Mutating a nanobody against a Bacillales uracil DNA glycosylase superfamily protein

The surface this nanobody covers brings together a helix near the target's N-terminus, the edge of a strand and a second helix from much later in the chain. It offers aromatic and aliphatic side chains, several acidic groups and exposed backbone. The target is a uracil DNA glycosylase superfamily protein from Bacillales.

Target sequence: MNTDDYLQHFLPYIKDLPEPNQLQRSDLIHPNFLIEKNGNLEMYFSPHNEFINSGAKLVIVGITPGWTQMKRAFQEAKQQLGEGASLDNIIKSSKLVARFAGPMRKHLIEMLDTCGVHEIFGLRSCHLLFDHACDLLHTTSVIKYPVFIKGKNYTGYSPKIEQSTLLKTYAYGAFPEELKKIKSKFLLVPLGKRVSAVISKLVENGEIPGDYCLFGFPHPSGANGHRLKQFAEAKDHLQSIVRAYSRQK

Starting nanobody: EVQLVESGGGVVQPGGSLRLSCAASGFTLGIFTMYWYRQAAGIERELIAYITRSGSTAYVDSVKGRFTISRDNSENTMYLQMNSLRAEDTGLYYCARARFISLPGVRLSSDLLHWGQGTLVTVSS

Structure prediction before any mutation:
């Protein structure tokens, strides 16, 4: 029941927030929700970060949640509190609304389907992982909580993770501990080079298994101008890992 | 920057009392498990008490009934009230924080802690 402890601390501040459709950036990037700061980096609580899908068979890993995910999570938490939902349900529903959206989700689904991920789960498409088959999916980040640098989303490059005690602590401490709470064997999808580097280091150190890691999976963002080339180069290798995962069952 | 600043140490006679403070900056104290350790000369640091984010407390047997850990989240500060002090309580007292918020509220190895610089307590007649 340790997830109730985090939300419990922030609950009074969430109750005092404006109505969901009136939330502003300054309501959430605010000292009331601060976890920790280090230099220009500030890490904030968001209700969706406490949800861990312990039965997941596919784990998709980004660098850190962004502002849009944080806003959606707080809108949902405020709404659900007003409706009297349990703390566990608030945390889960906040995660479900905060996950990938828009063109990024479309690109992600296309690449996962091309790798055969939908087939090994008996789905027509991985789009269903965001709908009826959501119990198969866990989404997370190597830095679990939203991080901002001078009020802008941290994106993994300035500073580099290894240059920050705060970022290292979460990427190499908290992240592998989160993965240990997932009880099923899973495919691990690192999104982009920075995430792949963190996961590769953890595998090298023996802290997480590397057998079903989809290394080389491109970042699905529309800002990644190299996505199609990166995917073409990695596709055969990614497909072989997906088939190996399917056979171990 | 995460900082933990201990204060309130000093010289006291046996049977006396001291109150130690640990002022935190750069993080929200109330969401982390917080610890008091002490180190006597020639001995490794020893856990003496901790307080979890839910407010649950734990003490080692040698200080139970004499020491009380507490915190004030509005002041971002942790305290250790030490009563009925003994010569064997002499040492350097450290506050410490769990390195990240998802670590369990139990005894942790020293590499999973952020440390303060310590405040000296001397109990002598």
């Amino acid at each position: 029941m340790n997830t109730d402890d985090y939300l419990q601390h922030f609950l009074p501040y969430i109750k005092d927030l404006p109505e969901p459709n009136q939330l502003q950036r300054s309501d959430l990037i605010h000292p009331n929700f601060l976890i920790e700061k280090n230099g220009n980096l500030e890490m904030y609580f968001s209700p969706h970060n406490e949800f861990i899908n312990s039965g997941a068979k596919l784990v998709i890993v980004g660098i850190t949640p962004g502002w849009t995910q944080m806003k959606r999570a707080f809108q949902e938490a405020k709404q659900q509190l007003g409706e009297g939902a349990s703390l566990d349900n608030i945390i889960k529903s906040s995660k479900l609304v905060a996950r990938f959206a828009g063109p990024m989700r479309k690109h992600l689904i296309e690449m996962l389907d091309t790798c055969g991920v939908h087939e090994i789960f008996g789905l027509r498409s991985c789009h269903l992982l965001f709908d009826h088959a959501c119990d198969l999916l866990h989404t997370t980040s190597v830095i679990k909580y939203p991080v901002f640098i001078k009020g802008k989303n941290y994106t993994g490059y300035s500073p580099k993770i290894e240059q920050s005690t705060l970022l290292k602590t979460y990427a190499y401490g908290a992240f592998p501990e989160e993965l240990k709470k997932i009880k099923s064997k899973f495919l691990l999808v690192p999104l982009g080079k920075r995430v792949s580097a963190v996961i590769s280091k953890l595998v090298e150190n023996g802290e997480i298994p590397g057998d079903y890691c989809l290394f080389g999976f491109p970042h699905p963002s529309g800002a990644n101008g190299h996505r199609l080339k990166q995917f073409a180069e990695a596709k055969d290798h990614l497909q072989s890992i997906v088939r190996a995962y399917s056979r171990q069952k | 920057e995460v900082q933990l600043v201990e204060s309130g140490g000093g010289v006291v006679q046996p049977g006396g009392s001291l109150r130690l403070s640990c002022a935190a900056s750069g993080f929200t104290l109330g969401i982390f498990t917080m610890y008091w350790y002490r180190q006597a000369a020639g001995i490794e640091r020893e856990l003496i008490a901790y307080i979890t984010r839910s407010g649950s407390t734990a003490y080692v047997d040698s200080v139970k009934g004499r020491f009380t850990i507490s915190r004030d989240n509005s002041e971002n500060t942790m305290y250790l009230q030490m009563n009925s002090l003994r010569a064997e309580d002499t040492g350097l007292y450290y506050c410490a924080r769990a390195r990240f918020i998802s670590l369990p509220g139990v005894r942790l190895s020293s590499d999973l802690l952020h440390w303060g610089q310590g405040t000296l307590v001397t109990v002598s007649s």

All structures and outcomes here are computed predictions, untested by experiment. Residues are numbered sequentially along each chain, without an antibody numbering scheme.

At the start, the nanobody's CDR1 lies along target residues L34 to K37, CDR2 meets target D5 and Y6, and CDR3 reaches from target Y6 to the helix bearing T169 to E177. Every mutation is in the nanobody, and each variant is compared with the parent sequence, meaning the best design so far.

1. How does predicted affinity change with R53K? It rises. In CDR2, arginine makes a salt bridge with target D5 and a hydrogen bond to target Y6, while lysine only rests against both residues. Losing polar bonds does not explain the gain. R53K enters the parent sequence.

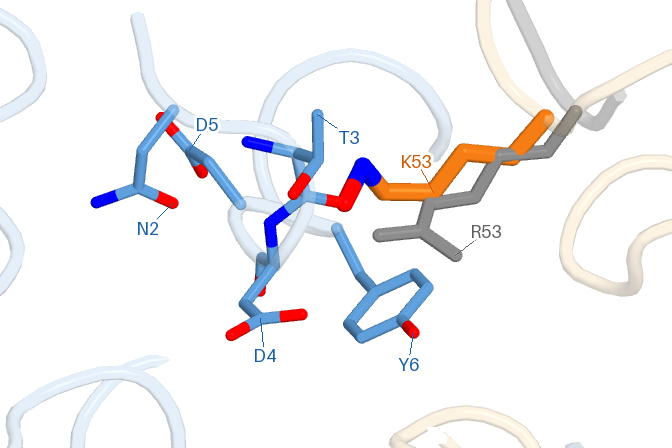
R53K, with the old side chain in gray, the new one in orange and target residues, including D4, D5 and Y6, in blue. Throughout, dashed lines are the polar contacts of just the one model drawn; only those that persist from model to model count as bonds in the text.

2. Would F27M/T28M count as affinity maturation? No, it sharply erodes predicted affinity. In CDR1, F27 lies against target E36, and T28 hydrogen-bonds to the backbone of target L34 and I35. The variant cannot be placed reliably on the target, perhaps because flexible methionines hold the strand edge poorly. The parent sequence stays.

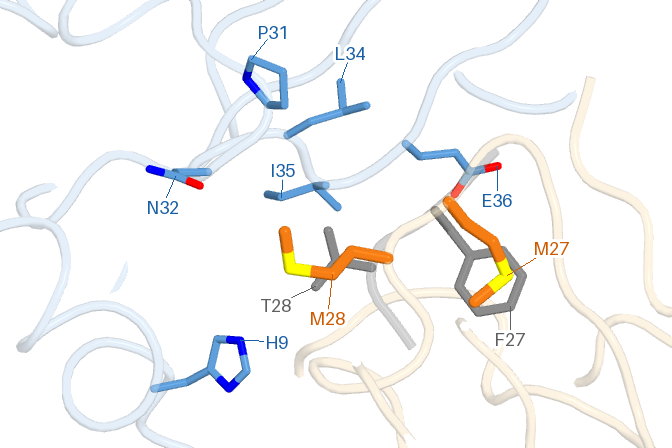
F27M/T28M near target L34, I35 and E36.

3. After F32L/R99I/S102R, how well does the nanobody bind? Much less well, by prediction. All three original residues only graze the target. Afterwards, L32 in CDR1 has no lasting contact and I99 in CDR3 brushes target T165. Binder R102 presses against target Y6, Y170 and A174 and hydrogen-bonds to Y145, but brings its positive charge near target K144. The nanobody shifts, and its K53 and F100 lose contacts. Crowding and repulsion may contribute, and the variant is dropped.

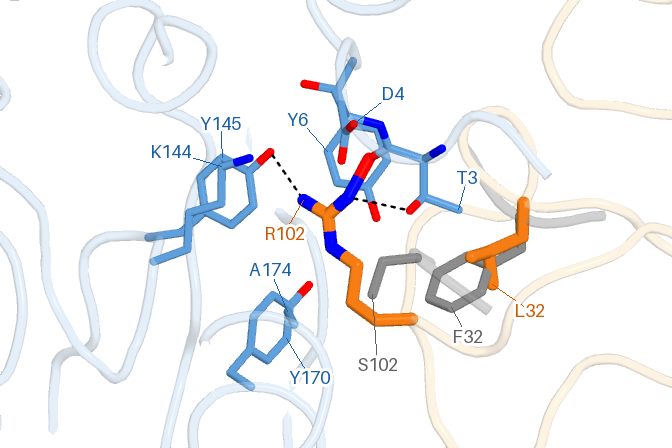
F32L/S102R near target Y6, K144, Y145 and Y170, with the old binder laid onto the new pose.

4. Does F100Q/P104Y hurt binding? Yes, the predicted damage is large. In CDR3, F100 covers target T169, Y170, G173, A174 and E177, whereas glutamine reaches only T169 and G173. Binder P104 touches target E177, but tyrosine there finds no steady partner. Poorer coverage of this helix is a plausible cause, and neither mutation is kept.

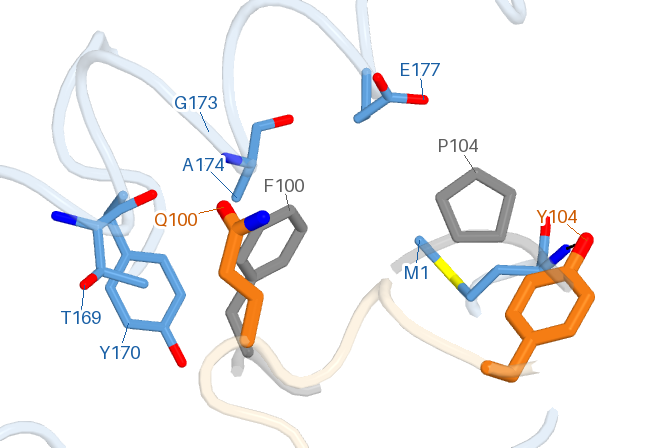
F100Q/P104Y beside target T169, G173 and E177.

5. Would K53T/F100Q outcompete the parent sequence? No, it is expected to lose badly. The mutations replace the lysine lying on target D5 and Y6 and the ring covering the later helix, and no dependable binding pose emerges. Both variants containing F100Q fare poorly, although neither isolates it. The parent sequence stands.

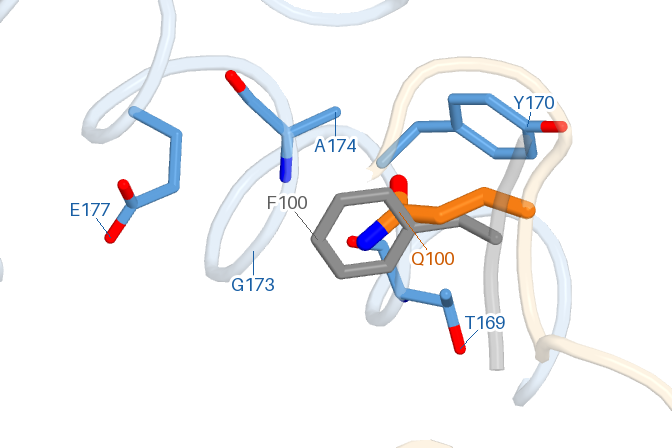
F100Q with target T169, Y170, G173 and A174.

6. Does S54N/F100Y/S102G give better affinity than the parent sequence has? Yes, predicted affinity is better. Binder Y100 keeps most of the ring's helix contacts, gives up target E177 and adds a hydrogen bond to the backbone of target G173. The backbone of binder G102 takes over from I101 in bonding to target Y6. Position 54 in CDR2 makes no steady contact either way. The tyrosine hydroxyl may help, but its share is unknown. All three mutations carry forward.

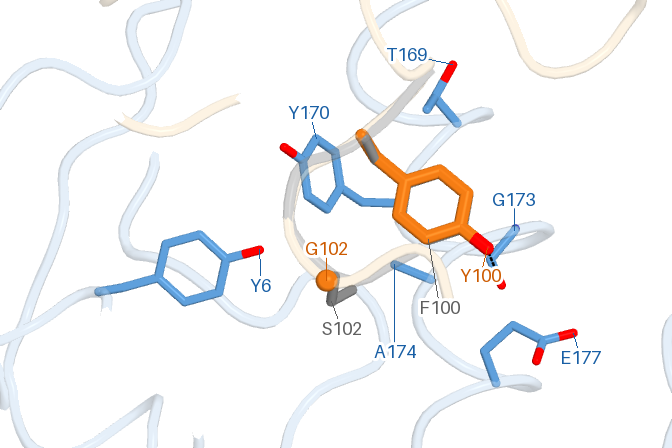
F100Y/S102G near target Y6, Y170 and G173.

7. What happens to predicted affinity with F27K/I31V? It falls steeply. In CDR1, F27 meets target E36, and I31 nestles among target Y6, H9, F10 and I35. Lysine might seem a good partner for glutamate, and valine is only one carbon shorter than isoleucine, yet the variant has no reliable pose. Lost nonpolar packing may be responsible. Neither mutation is retained.

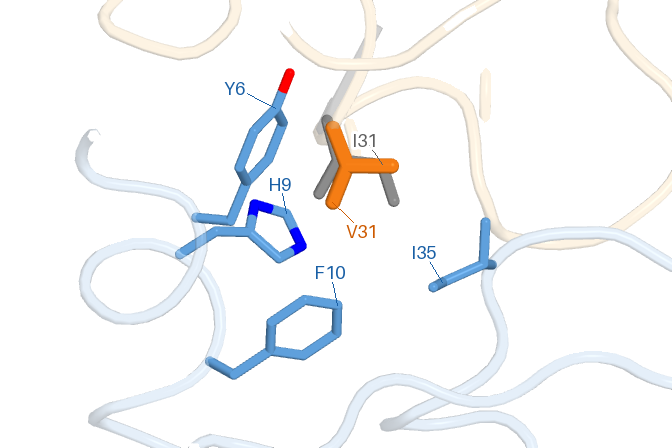
I31V among target Y6, H9, F10 and I35, with the variant laid onto the earlier design's pose.

8. Is T28V/Y100W an affinity-maturing change? No, modelled affinity erodes greatly. Binder V28 keeps the backbone pairing with target I35 but has no hydroxyl to bond to target L34. Binder W100 reaches target E177 but loses the hydrogen bond to G173, and binder K53 leaves target D4. Added packing apparently cannot replace the lost bonds. The parent sequence is unchanged.

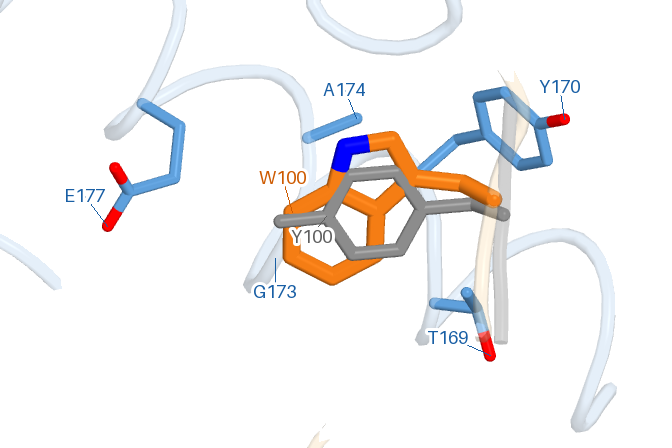
Y100W beside target Y170, G173 and E177.

9. With T52D/R99N, how well does the nanobody bind? It is predicted to bind better than before. Position 52 in CDR2 has no steady target contact as either residue. In CDR3, R99 rests on target T169, which asparagine merely skims. Binder K53 gains contact with target D5, so the effect may be indirect, but the contacts do not settle it. Both mutations join the parent sequence.

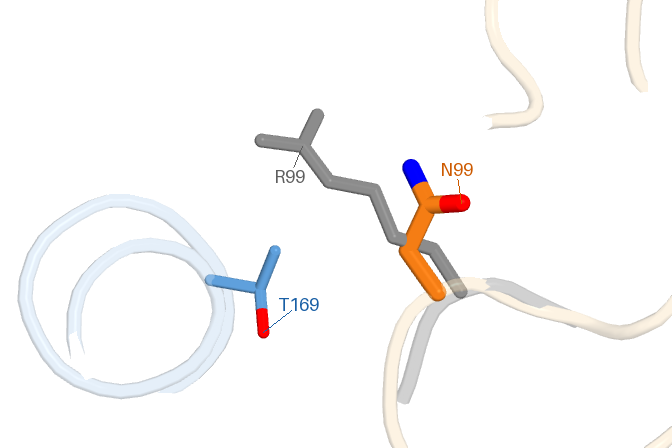
R99N next to target T169.

10. Does G26A/F27M/F32E hurt binding? Yes, severely, according to the prediction. In CDR1, G26 pairs with the backbone of target K37, F27 meets target E36, and F32 leans on target I35. The variant finds no convincing placement. Removing both rings and putting a charge beside a nonpolar residue could unsettle the loop. The variant is set aside.

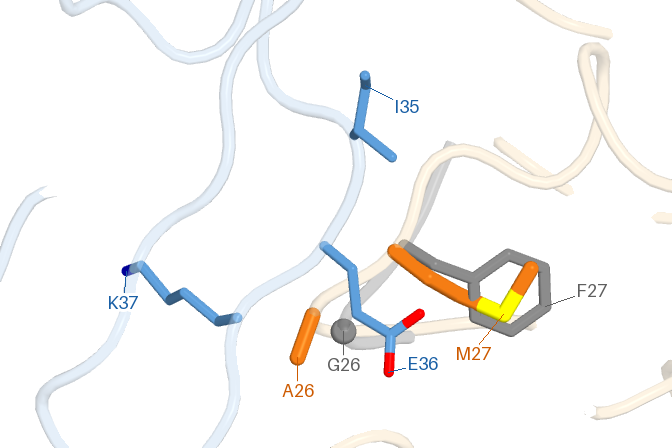
G26A/F27M along target I35, E36 and K37.

11. Would I101R outcompete the parent sequence? No, it is predicted to lose. In CDR3, I101 sits against target Y6, I35 and Y145, with its backbone bonded to target Y170. Arginine gains a salt bridge with target E50 and a hydrogen bond to Y145, but gives up I35 and Y170. Binder G102 also loses its bond to target Y6, while binder N54 replaces K53 against target D5. The new polar bonds seem not to repay these losses, so isoleucine stays.

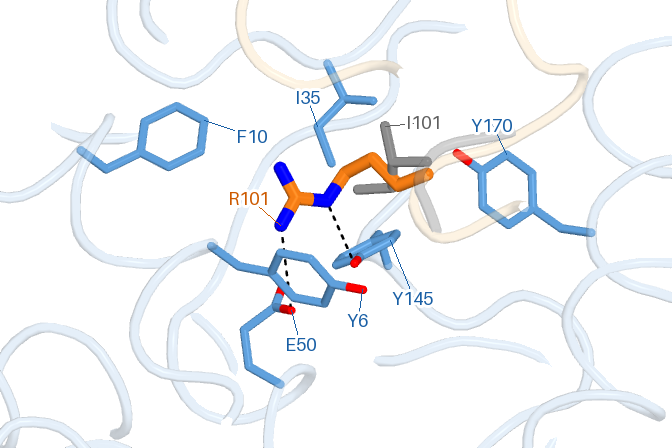
I101R among target Y6, I35, E50, Y145 and Y170.

12. Does F27Y/I31Q/R97H improve on the affinity of the parent sequence? No, computed affinity is far poorer. Binder F27 and R97 both engage target E36, the arginine through a salt bridge that a shorter, mostly neutral histidine is unlikely to keep. I31Q puts a polar group where isoleucine meets target F10 and I35. With no trustworthy pose, the cause remains uncertain. None of the three is kept.

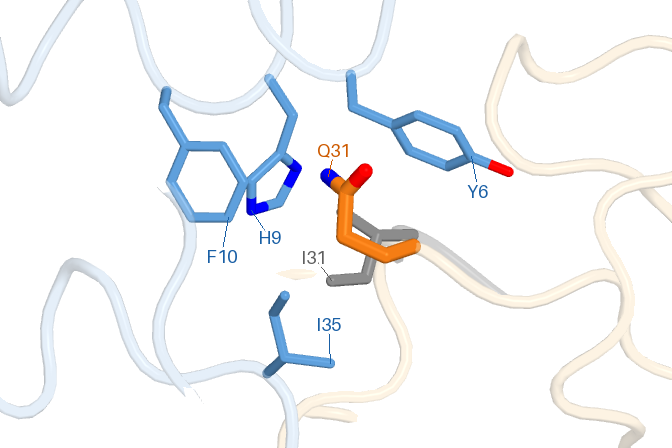
I31Q near target Y6, H9, F10 and I35, with the variant laid onto the earlier design's pose.

13. How does predicted affinity respond to I101F? It drops sharply. Phenylalanine loses isoleucine's contacts with target Y6, I35, Y145 and Y170 and lies on A174 instead. The nanobody moves, separating its F32 from target I35, its K53 from target D5 and its Y100 from target G173. This single mutation suggests that shape matters here as well as hydrophobicity. Isoleucine again stays.

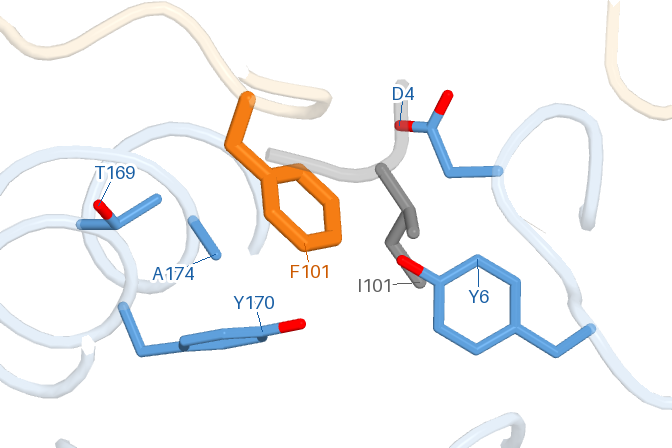
I101F near target Y6, Y170 and A174, with the old binder laid onto the new pose.

14. Would F32V/K53M/G102K mature affinity? No, a large loss is predicted. Binder V32 no longer reaches target I35, and binder M53 keeps target Y6 but loses D4 and D5. Binder K102 lacks glycine's backbone bond to target Y6 and only brushes G173. The pose changes, costing binder Y100 and I101 some packing. All three loops are altered, so no one mutation can be blamed. The parent sequence remains.

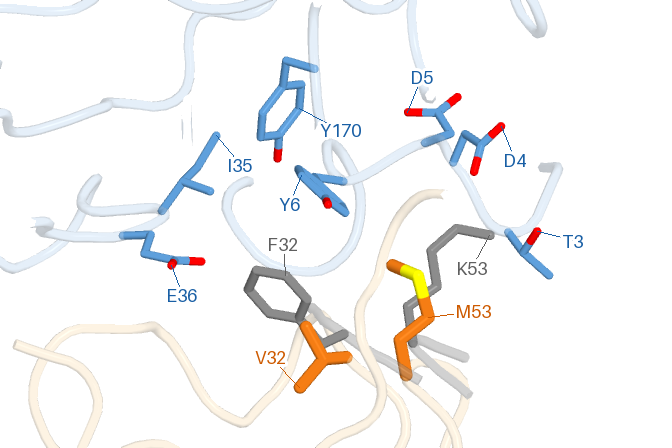
F32V/K53M with target D4, D5, Y6 and I35.

15. After G26W/F32V, how well does the nanobody bind? It is expected to bind far less well. Binder W26 keeps the backbone bond with target K37 and adds packing there, while binder V32 again loses target I35. Binder I101 also leaves I35, binder Y100 leaves target A174, and binder K53 trades packing against target D5 for a bond to its backbone. Looser packing around target I35 may explain the loss. The variant is dropped.

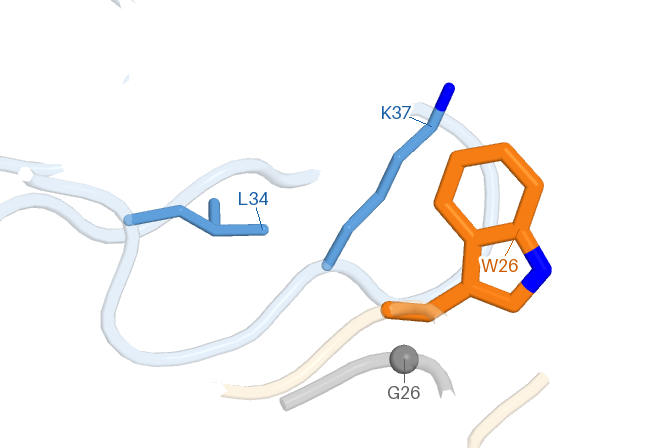
G26W beside target L34 and K37.

16. Does I31K/N54Q/I101L hurt binding? Yes, predicted binding suffers greatly. Binder I31 and I101 both touch target Y6 and I35, while binder N54 has no steady contact. The variant yields no reliable pose. A charge in this largely nonpolar patch, leucine's different branching, or both could be responsible. The parent sequence is retained.

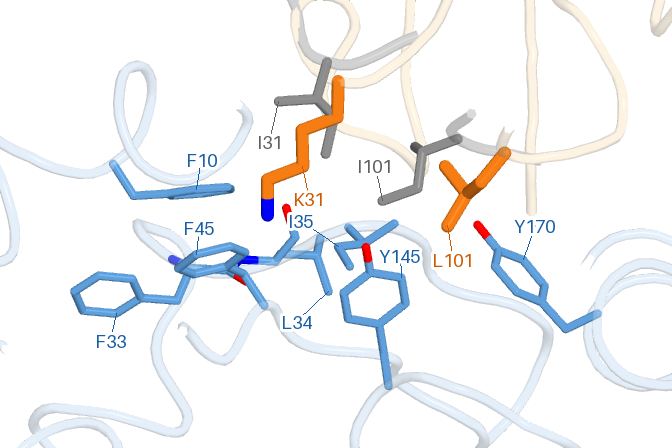
I31K/I101L near target F10, I35 and Y145, with the variant laid onto the earlier design's pose.

The best design overall is variant 9, which carries T52D/R53K/S54N/R99N/F100Y/S102G and is predicted to bind far better than the starting nanobody.

Final sequence: EVQLVESGGGVVQPGGSLRLSCAASGFTLGIFTMYWYRQAAGIERELIAYIDKNGSTAYVDSVKGRFTISRDNSENTMYLQMNSLRAEDTGLYYCARANYIGLPGVRLSSDLLHWGQGTLVTVSS

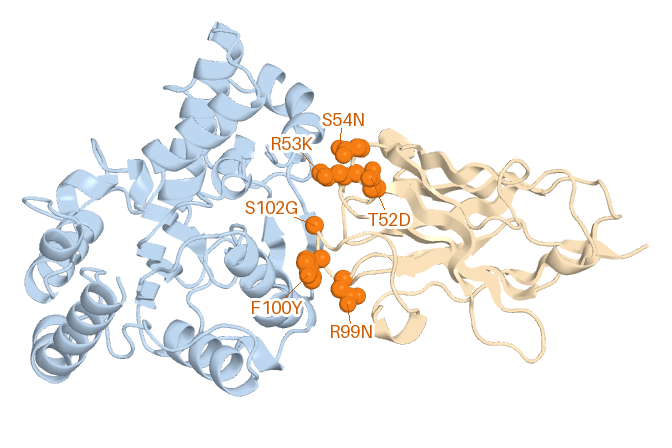
The whole final complex, with the target in pale blue, the binder in pale orange and side chains that differ from the start as orange spheres.

For this target, the predictions favor snug nonpolar packing around its Y6, F10 and I35, supplied by binder I31, F32 and I101. The evidence is clearest at binder position 101, where arginine and phenylalanine each do worse as single mutations. Along the target strand, the favored arrangement keeps the hydrogen bonds of binder G26 and T28, with binder F27 and R97 against target E36, although these positions change only in combinations.

Against the later helix, the predictions favor an aromatic ring at binder position 100, with tyrosine also bonding to the backbone of target G173. They prefer lysine to arginine at binder position 53, beside target D4 to Y6. Binder G102 bonds to target Y6 through its backbone, while binder D52, N54 and N99 have no clear direct role.

The predictions argue against stripping the aromatic rings from CDR1, putting polar or charged groups into the nonpolar patch, and placing long basic side chains at binder position 102. Even a new salt bridge can come with lower predicted affinity when existing packing and backbone bonds are lost.